# Side-chain preferences of a nanobody against a bacterial TRAM domain-containing protein

The target is a TRAM domain-containing protein from Bacteria.

Target sequence: MAIESKSKFAVNEATVASAGTAVQLPDIPVGEGCELVVKAKRTNLGVIKVGESAPQAQTGKFTLEPGEAVKLRISNANKGYIDAEVTGDKVELIVEQ

Starting nanobody, numbered sequentially along the chain: EVQLVESGGGLVQPGGSLRLSCAASGRISSFDLLAWYRQAPGKGRELVAGIFRDGDTDYADSVKGRFTISRDNAKNTLYLQMNSLRPEDTAVYYCVAKRRRGEPSEDDPSPKLHYWGQGTLVTVSS

Computed backbone of the complex, before any changes:
């Protein structure tokens, strides 16, 4: 099945500077009908925790092992939050626009 | 239990070079990631360089072009060659070995996801 290519997208990164303190993802608009990809950086030592709010991310109910990714259909990356098991772990972001 | 022991730290002038070594008591080829972290006084620890089982490498932006990670699986040793050292490279450097979650370990009845050495101090001072 062929997927039509979008004309551009943004790439970014977010770091959990202190494990246990959830981080709001950056202000990056997601195009209508498009997706945000959140990928746990391959060099992470633990899991990334993802949520729609700081408390939700802190629960650790949804996790990404290093190299794992999730696609979210949200209007802006900043509606997402991340936390981590290990201080300094990161995500890579691809935002279709 | 795998033990990691760093060596090669010391006092060096800006622009100098050091080579850090990390000797492992177990097979380093069994780990998913081998890495060097550093922690400067009063700061959080940060990834410096990593080498994956497949040989792929990753570096912090602050050290690219100056530092080189390498390994010798036969000697169970991880290395960090540090060139063009700067005062901001002053830190305790830690060797880290990471296991993939859920991998069985014949050598350790209570395997950890990652193991840390005790660290070796690098001081770059003018």
């Amino acid at each position: 099945m062929a997927i039509e290519s979008k004309s551009k997208f943004a790439v970014n990164e977010a770091t959990v500077a202190s494990a246990g303190t959830a981080v709001q993802l950056p202000d990056i608009p997601v195009g209508e009908g498009c997706e945000l990809v959140v990928k746990a950086k391959r060099t992470n030592l633990g899991v990334i925790k993802v949520g729609e709010s700081a408390p939700q991310a802190q629960t650790g109910k949804f996790t990404l092992e290093p190299g794992e990714a999730v696609k979210l259909r949200i209007s802006n990356a900043n509606k997402g939050y991340i936390d981590a098991e290990v201080t300094g772990d990161k995500v890579e972001l691809i935002v279709e626009q | 239990e795998v033990q990691l022991v760093e060596s090669g730290g010391g006092l060096v002038q800006p622009g100098g070079s050091l080579r850090l070594s990390c000797a492992a008591s177990g097979r380093i080829s069994s780990f998913d990631l081998l890495a060097w972290y550093r922690q400067a006084p009063g700061k959080g620890r940060e990834l410096v360089a990593g080498i994956f089982r497949d040989g792929d490498t990753d570096y912090a932006d602050s050290v690219k072009g100056r530092f080189t990670i390498s390994r010798d699986n036969a000697k169970n040793t991880l290395y960090l060659q540090m060139n063009s050292l700067r005062p901001e490279d002053t830190a305790v450097y830690y060797c880290v070995a990471k296991r993939r979650r859920g991998e069985p370990s014949e050598d350790d009845p209570s395997p950890k996801l990652h193991y840390w050495g005790q660290g070796t101090l690098v001081t770059v001072s003018s």

Every structure and every verdict on binding here comes from computation, not from experiment.

## CDR3 positions 98 and 112

The first mutant makes two swaps in the binder, D to Q at position 58 in CDR2 and K to H at position 98 in CDR3, and is predicted to impair binding severely. Originally, D58 rests against target T43, and K98 lies along target N44 and L45. The mutant cannot be placed reliably on the target, and neither swap can be blamed alone. The starting sequence remains the working design.

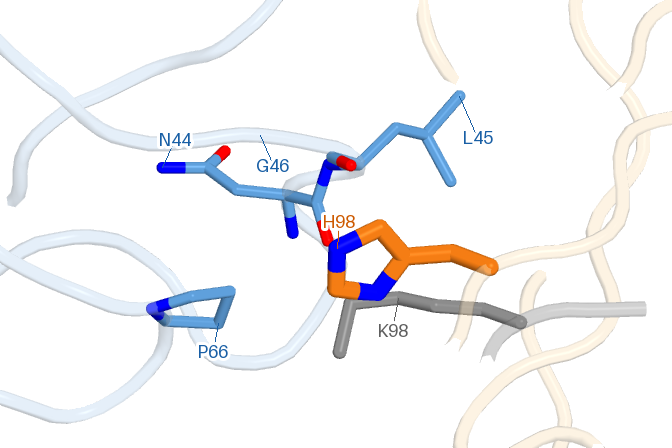
K to H at position 98, with the old side chain in gray, the new one in orange, and target N44, L45, G46 and P66 in blue. Each close-up shows one of several predicted models, with close polar atoms joined by dashes; some don't hold up in repeat predictions, and the text doesn't count them.

In silico, K to F at position 112 should leave affinity about where it is. Neither the lysine nor the phenylalanine keeps a lasting contact with the target in this background, and the working design is unchanged.

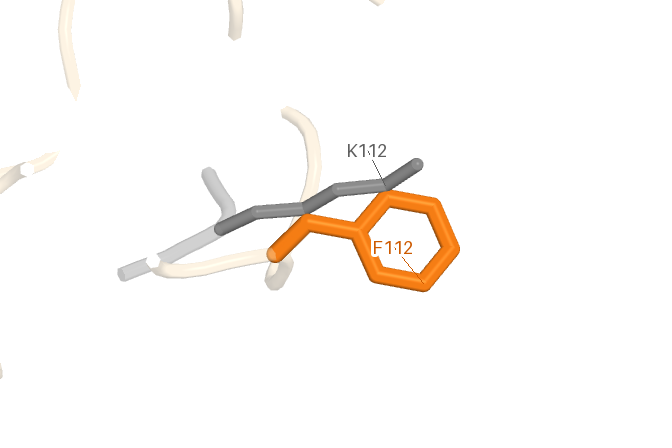
K to F at position 112, with no target residue near enough to be drawn.

The mutant with K to R at position 98 is set against the working design, and its predicted binding is superior. Like lysine, arginine lies against target L45, but it also reaches P66 and hydrogen-bonds to the backbone of R42 and N44. Its flat guanidinium group offers several donors at once, which probably suits the carbonyls of this target loop. R98 is carried forward.

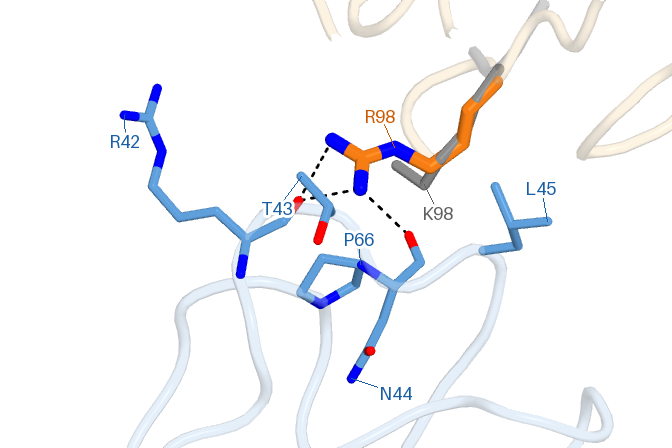
K to R at position 98, beside target R42, T43, N44, L45 and P66.

Tried again alongside R98, K to F at position 112 gives a better predicted binder than the working design. Where the lysine has no stable partner, the ring settles against target E65 and P66. The binder's R101 loses its salt bridges to target E65 and E85, while its R100 gains one to E65. Since the same swap is neutral with K98, R98 may position CDR3 so that the ring can reach the target. F112 joins the working design.

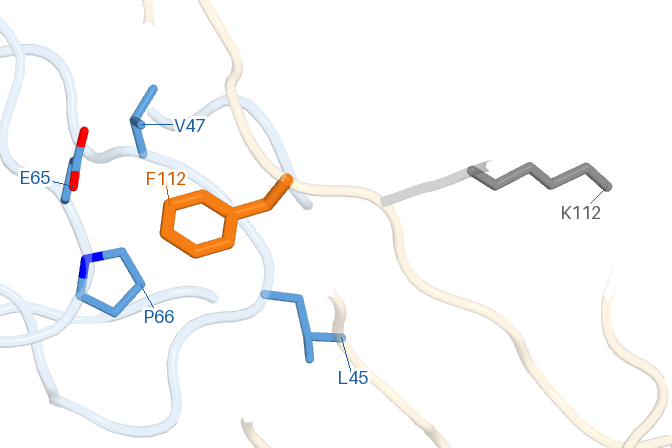
K to F at position 112, with the old binder laid onto the new pose near target L45, V47, E65 and P66.

When introduced together, R to F at position 98 and F to L at position 112 are expected to weaken binding greatly. No dependable complex emerges. Phenylalanine cannot supply arginine's hydrogen bonds to the target backbone, and leucine offers target E65 and P66 no aromatic face, although the two effects cannot be separated. Both swaps are dropped.

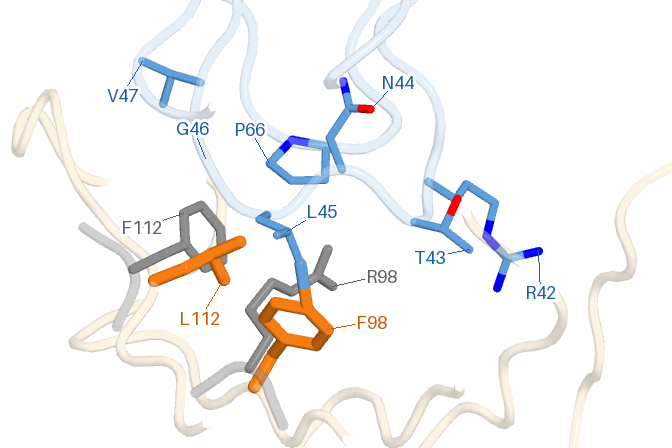
R to F at position 98 and F to L at position 112, with target R42 through V47 and P66.

## CDR2 and CDR3 around target R42 to L45

The swap of F to Y at position 52 in CDR2 merits a look, because it impairs predicted binding. Phenylalanine touches both R42 and T43 of the target, whereas tyrosine keeps only R42. The added hydroxyl may shift the ring away from T43. The working design keeps F52.

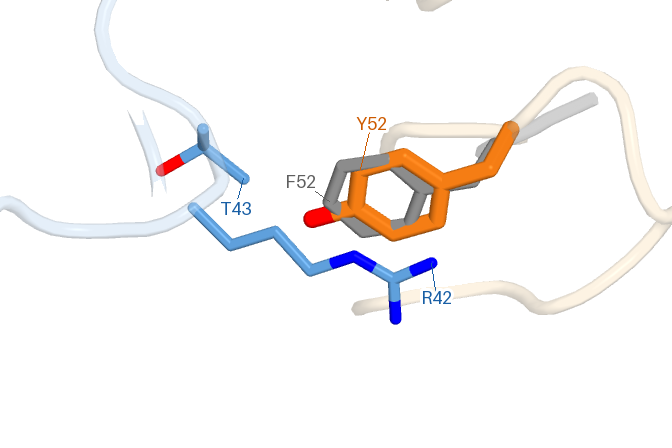
F to Y at position 52, beside target R42 and T43.

By computation, R to G at position 98 should lower affinity sharply. Glycine removes the side chain that bonds to the backbone of target R42 and N44 and leans on L45 and P66, and the binder no longer finds a convincing position. Extra flexibility in CDR3 may add to the cost. The swap is discarded.

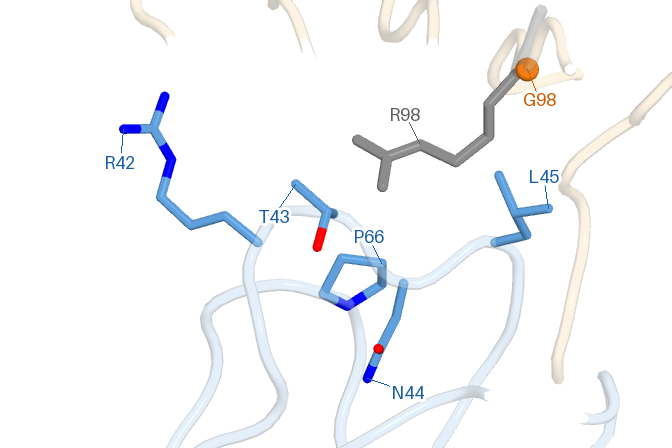
R to G at position 98, with target R42 through L45 and P66.

Compared with the working design, the mutant with R to P at position 98 and R to G at position 100 has far inferior modelled binding. It gives up both the donors for the target backbone and the charge that pairs with target E65, and proline may also distort CDR3. Its placement is too uncertain to test these explanations, and both arginines stay.

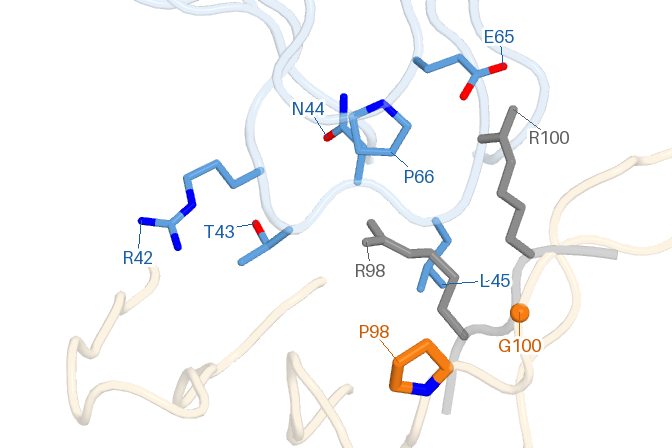
R to P at position 98 and R to G at position 100, with target R42 through L45, E65 and P66.

The mutant with R to S at position 98 is a worse predicted binder than the working design. Serine only grazes target L45 and appears too short to replace arginine's hydrogen bonds. A new salt bridge between binder D58 and target K41 does not make up the difference. The loss is smaller than with glycine, but R98 is retained.

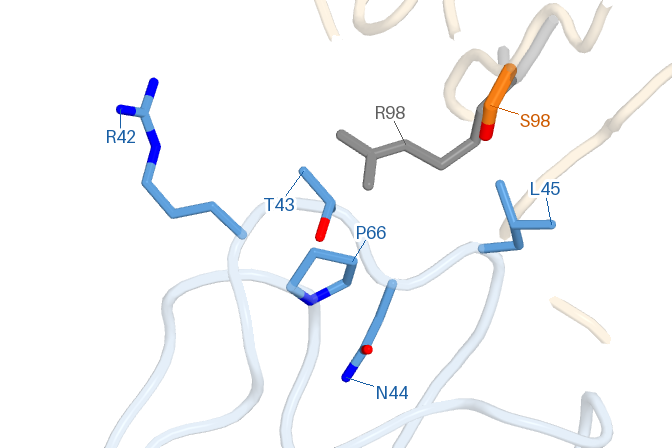
R to S at position 98, with target R42 through L45 and P66.

## Along CDR3

Introducing D to S at position 108 and F to Y at position 112 has no clear effect on predicted binding. Position 108 does not engage the target with either residue. Tyrosine preserves the ring's contacts with target E65 and P66 and adds a hydrogen bond to E65, whose value may be offset by the cost of taking the hydroxyl out of water. The pair is not adopted.

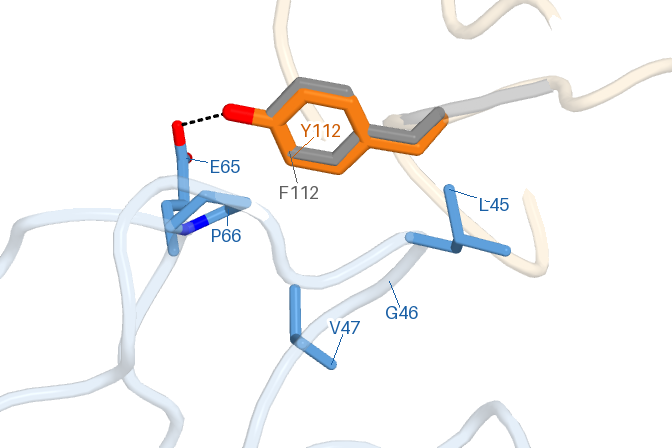
F to Y at position 112, near target L45, G46, V47, E65 and P66.

The swap of V to T at position 96 is worth noting, because it hardly moves computed binding. Valine touches target L45, while the similarly shaped but more polar threonine does not hold that contact. This suggests that the contact contributes little by itself. V96 stays in the working design.

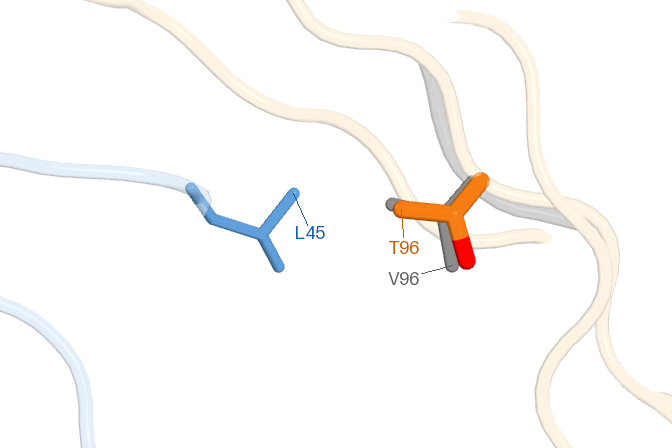
V to T at position 96, beside target L45.

In silico, E to A at position 106 together with L to E at position 113 should raise affinity. Neither position touches the target consistently before or after, so their contacts do not explain the gain. An indirect effect on the shape of CDR3 is possible, but neither swap can take the credit alone. Both enter the working design.

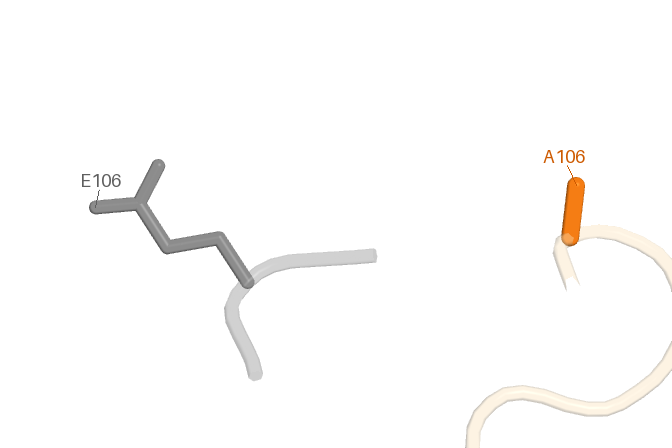
E to A at position 106, with the old binder laid onto the new pose and no target residue near enough to be drawn.

Set against this working design, the mutant with F to M at position 112 is practically indistinguishable in predicted binding. Phenylalanine now meets target V47, E65 and P66. Methionine keeps the latter two and trades V47 for G46, while binder P111 gains a contact with target E65. A large, flexible hydrophobic side chain can apparently stand in for the ring. F112 is kept.

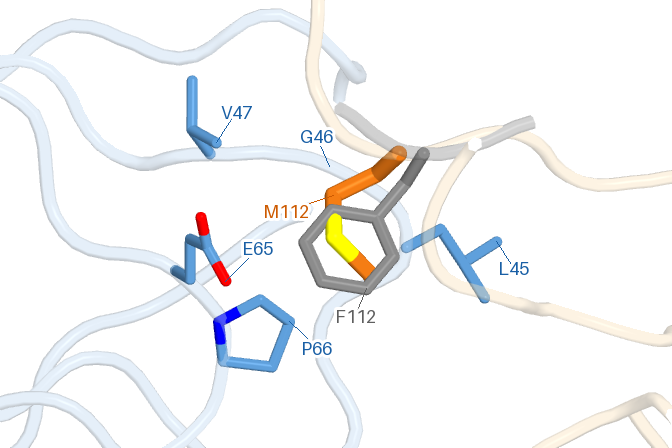
F to M at position 112, near target L45, G46, V47, E65 and P66.

The mutant with V to L at position 96 and S to F at position 110 is modelled as a far worse binder than the working design. Leucine still touches target L45, but phenylalanine forfeits the serine's hydrogen bond to target E85 and finds no lasting replacement. The lost bond, the extra bulk at position 96, or both could be responsible. Neither swap is retained.

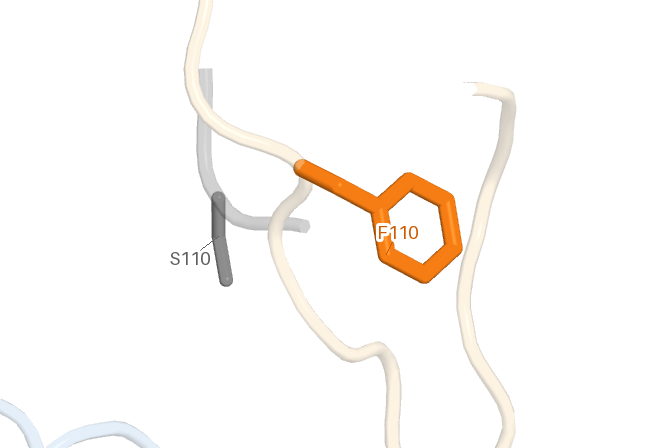
S to F at position 110, with the old binder laid onto the new pose and no target residue near enough to be drawn.

When introduced alone, V to M at position 96 is predicted to impair binding greatly. Methionine merely brushes target L45, and the disruption spreads: binder R98 loses its contact with target L45, S110 its bond to target E85, and F112 its contact with target E65. Since threonine is tolerated, the likely problem is a longer side chain displacing CDR3. The working design keeps V96.

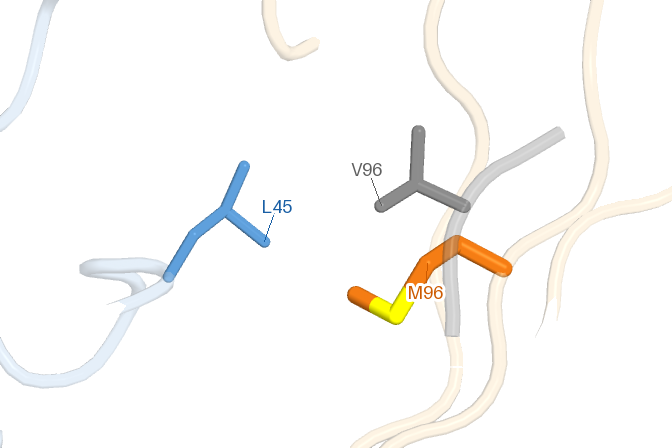
V to M at position 96, beside target L45.

## CDR1 and CDR3 at target T43 and V47

The pairing of L to E at position 33 in CDR1 with P to W at position 111 deserves attention, because it severely impairs predicted binding. In the working design, L33 sits against target T43 and P111 against target V47, whereas the mutant has no trustworthy bound arrangement. Glutamate brings charge to a packing site, and tryptophan replaces a compact, rigid residue with a bulky one, so either could be at fault. Both swaps are set aside.

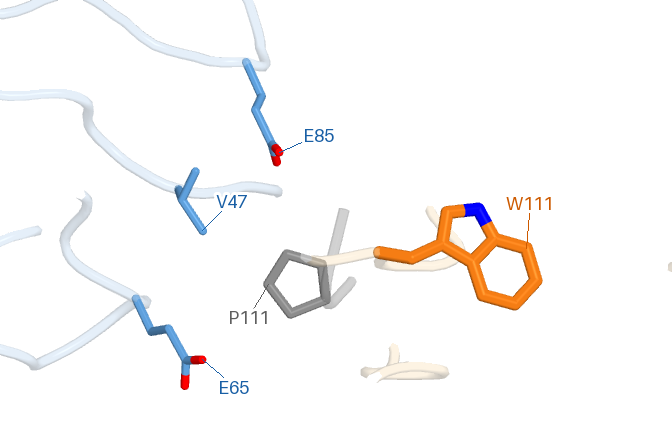
P to W at position 111, with the mutant laid onto the earlier design's pose near target V47, E65 and E85.

## The interface as a whole

The best design carries K to R at position 98, E to A at position 106, K to F at position 112 and L to E at position 113. It is predicted to bind far better than the starting nanobody, and its interface is modelled with confidence.

Final sequence: EVQLVESGGGLVQPGGSLRLSCAASGRISSFDLLAWYRQAPGKGRELVAGIFRDGDTDYADSVKGRFTISRDNAKNTLYLQMNSLRPEDTAVYYCVARRRRGEPSADDPSPFEHYWGQGTLVTVSS

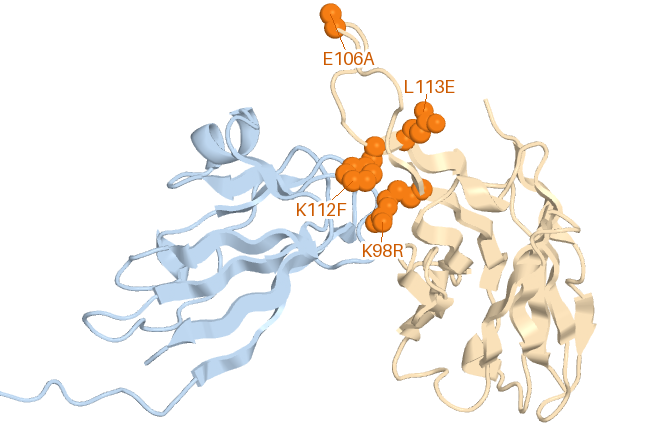
The whole final complex, with the target in pale blue, the binder in pale orange and the side chains that differ from the start as orange spheres.

The predictions favor a binder that surrounds the target loop from R42 to L45 and extends to E65 and P66. Arginine is the preferred residue among those tried at binder position 98, where it bonds to the loop's backbone. With it in place, position 112 suits a large hydrophobic or aromatic side chain, with methionine and apparently tyrosine matching phenylalanine. Position 96 calls for something small and branched, such as valine or threonine, and position 52 prefers phenylalanine to tyrosine. A106 and E113 are favored as a pair, without steady contacts of their own.

The remaining modelled contacts are not tested singly. Binder D54 and D56 pair with target R42, R100 with target E65, and S110 with target E85. Binder L33, L47 and D58 border target T43, while Y37, H114 and W116 gather around target L45, and P111 meets target V47.

The predictions argue against shortening position 98 or lengthening position 96. They also disfavor the combinations that place charge at position 33 or bulky aromatics at positions 110 and 111, although the individual costs of those swaps remain unresolved.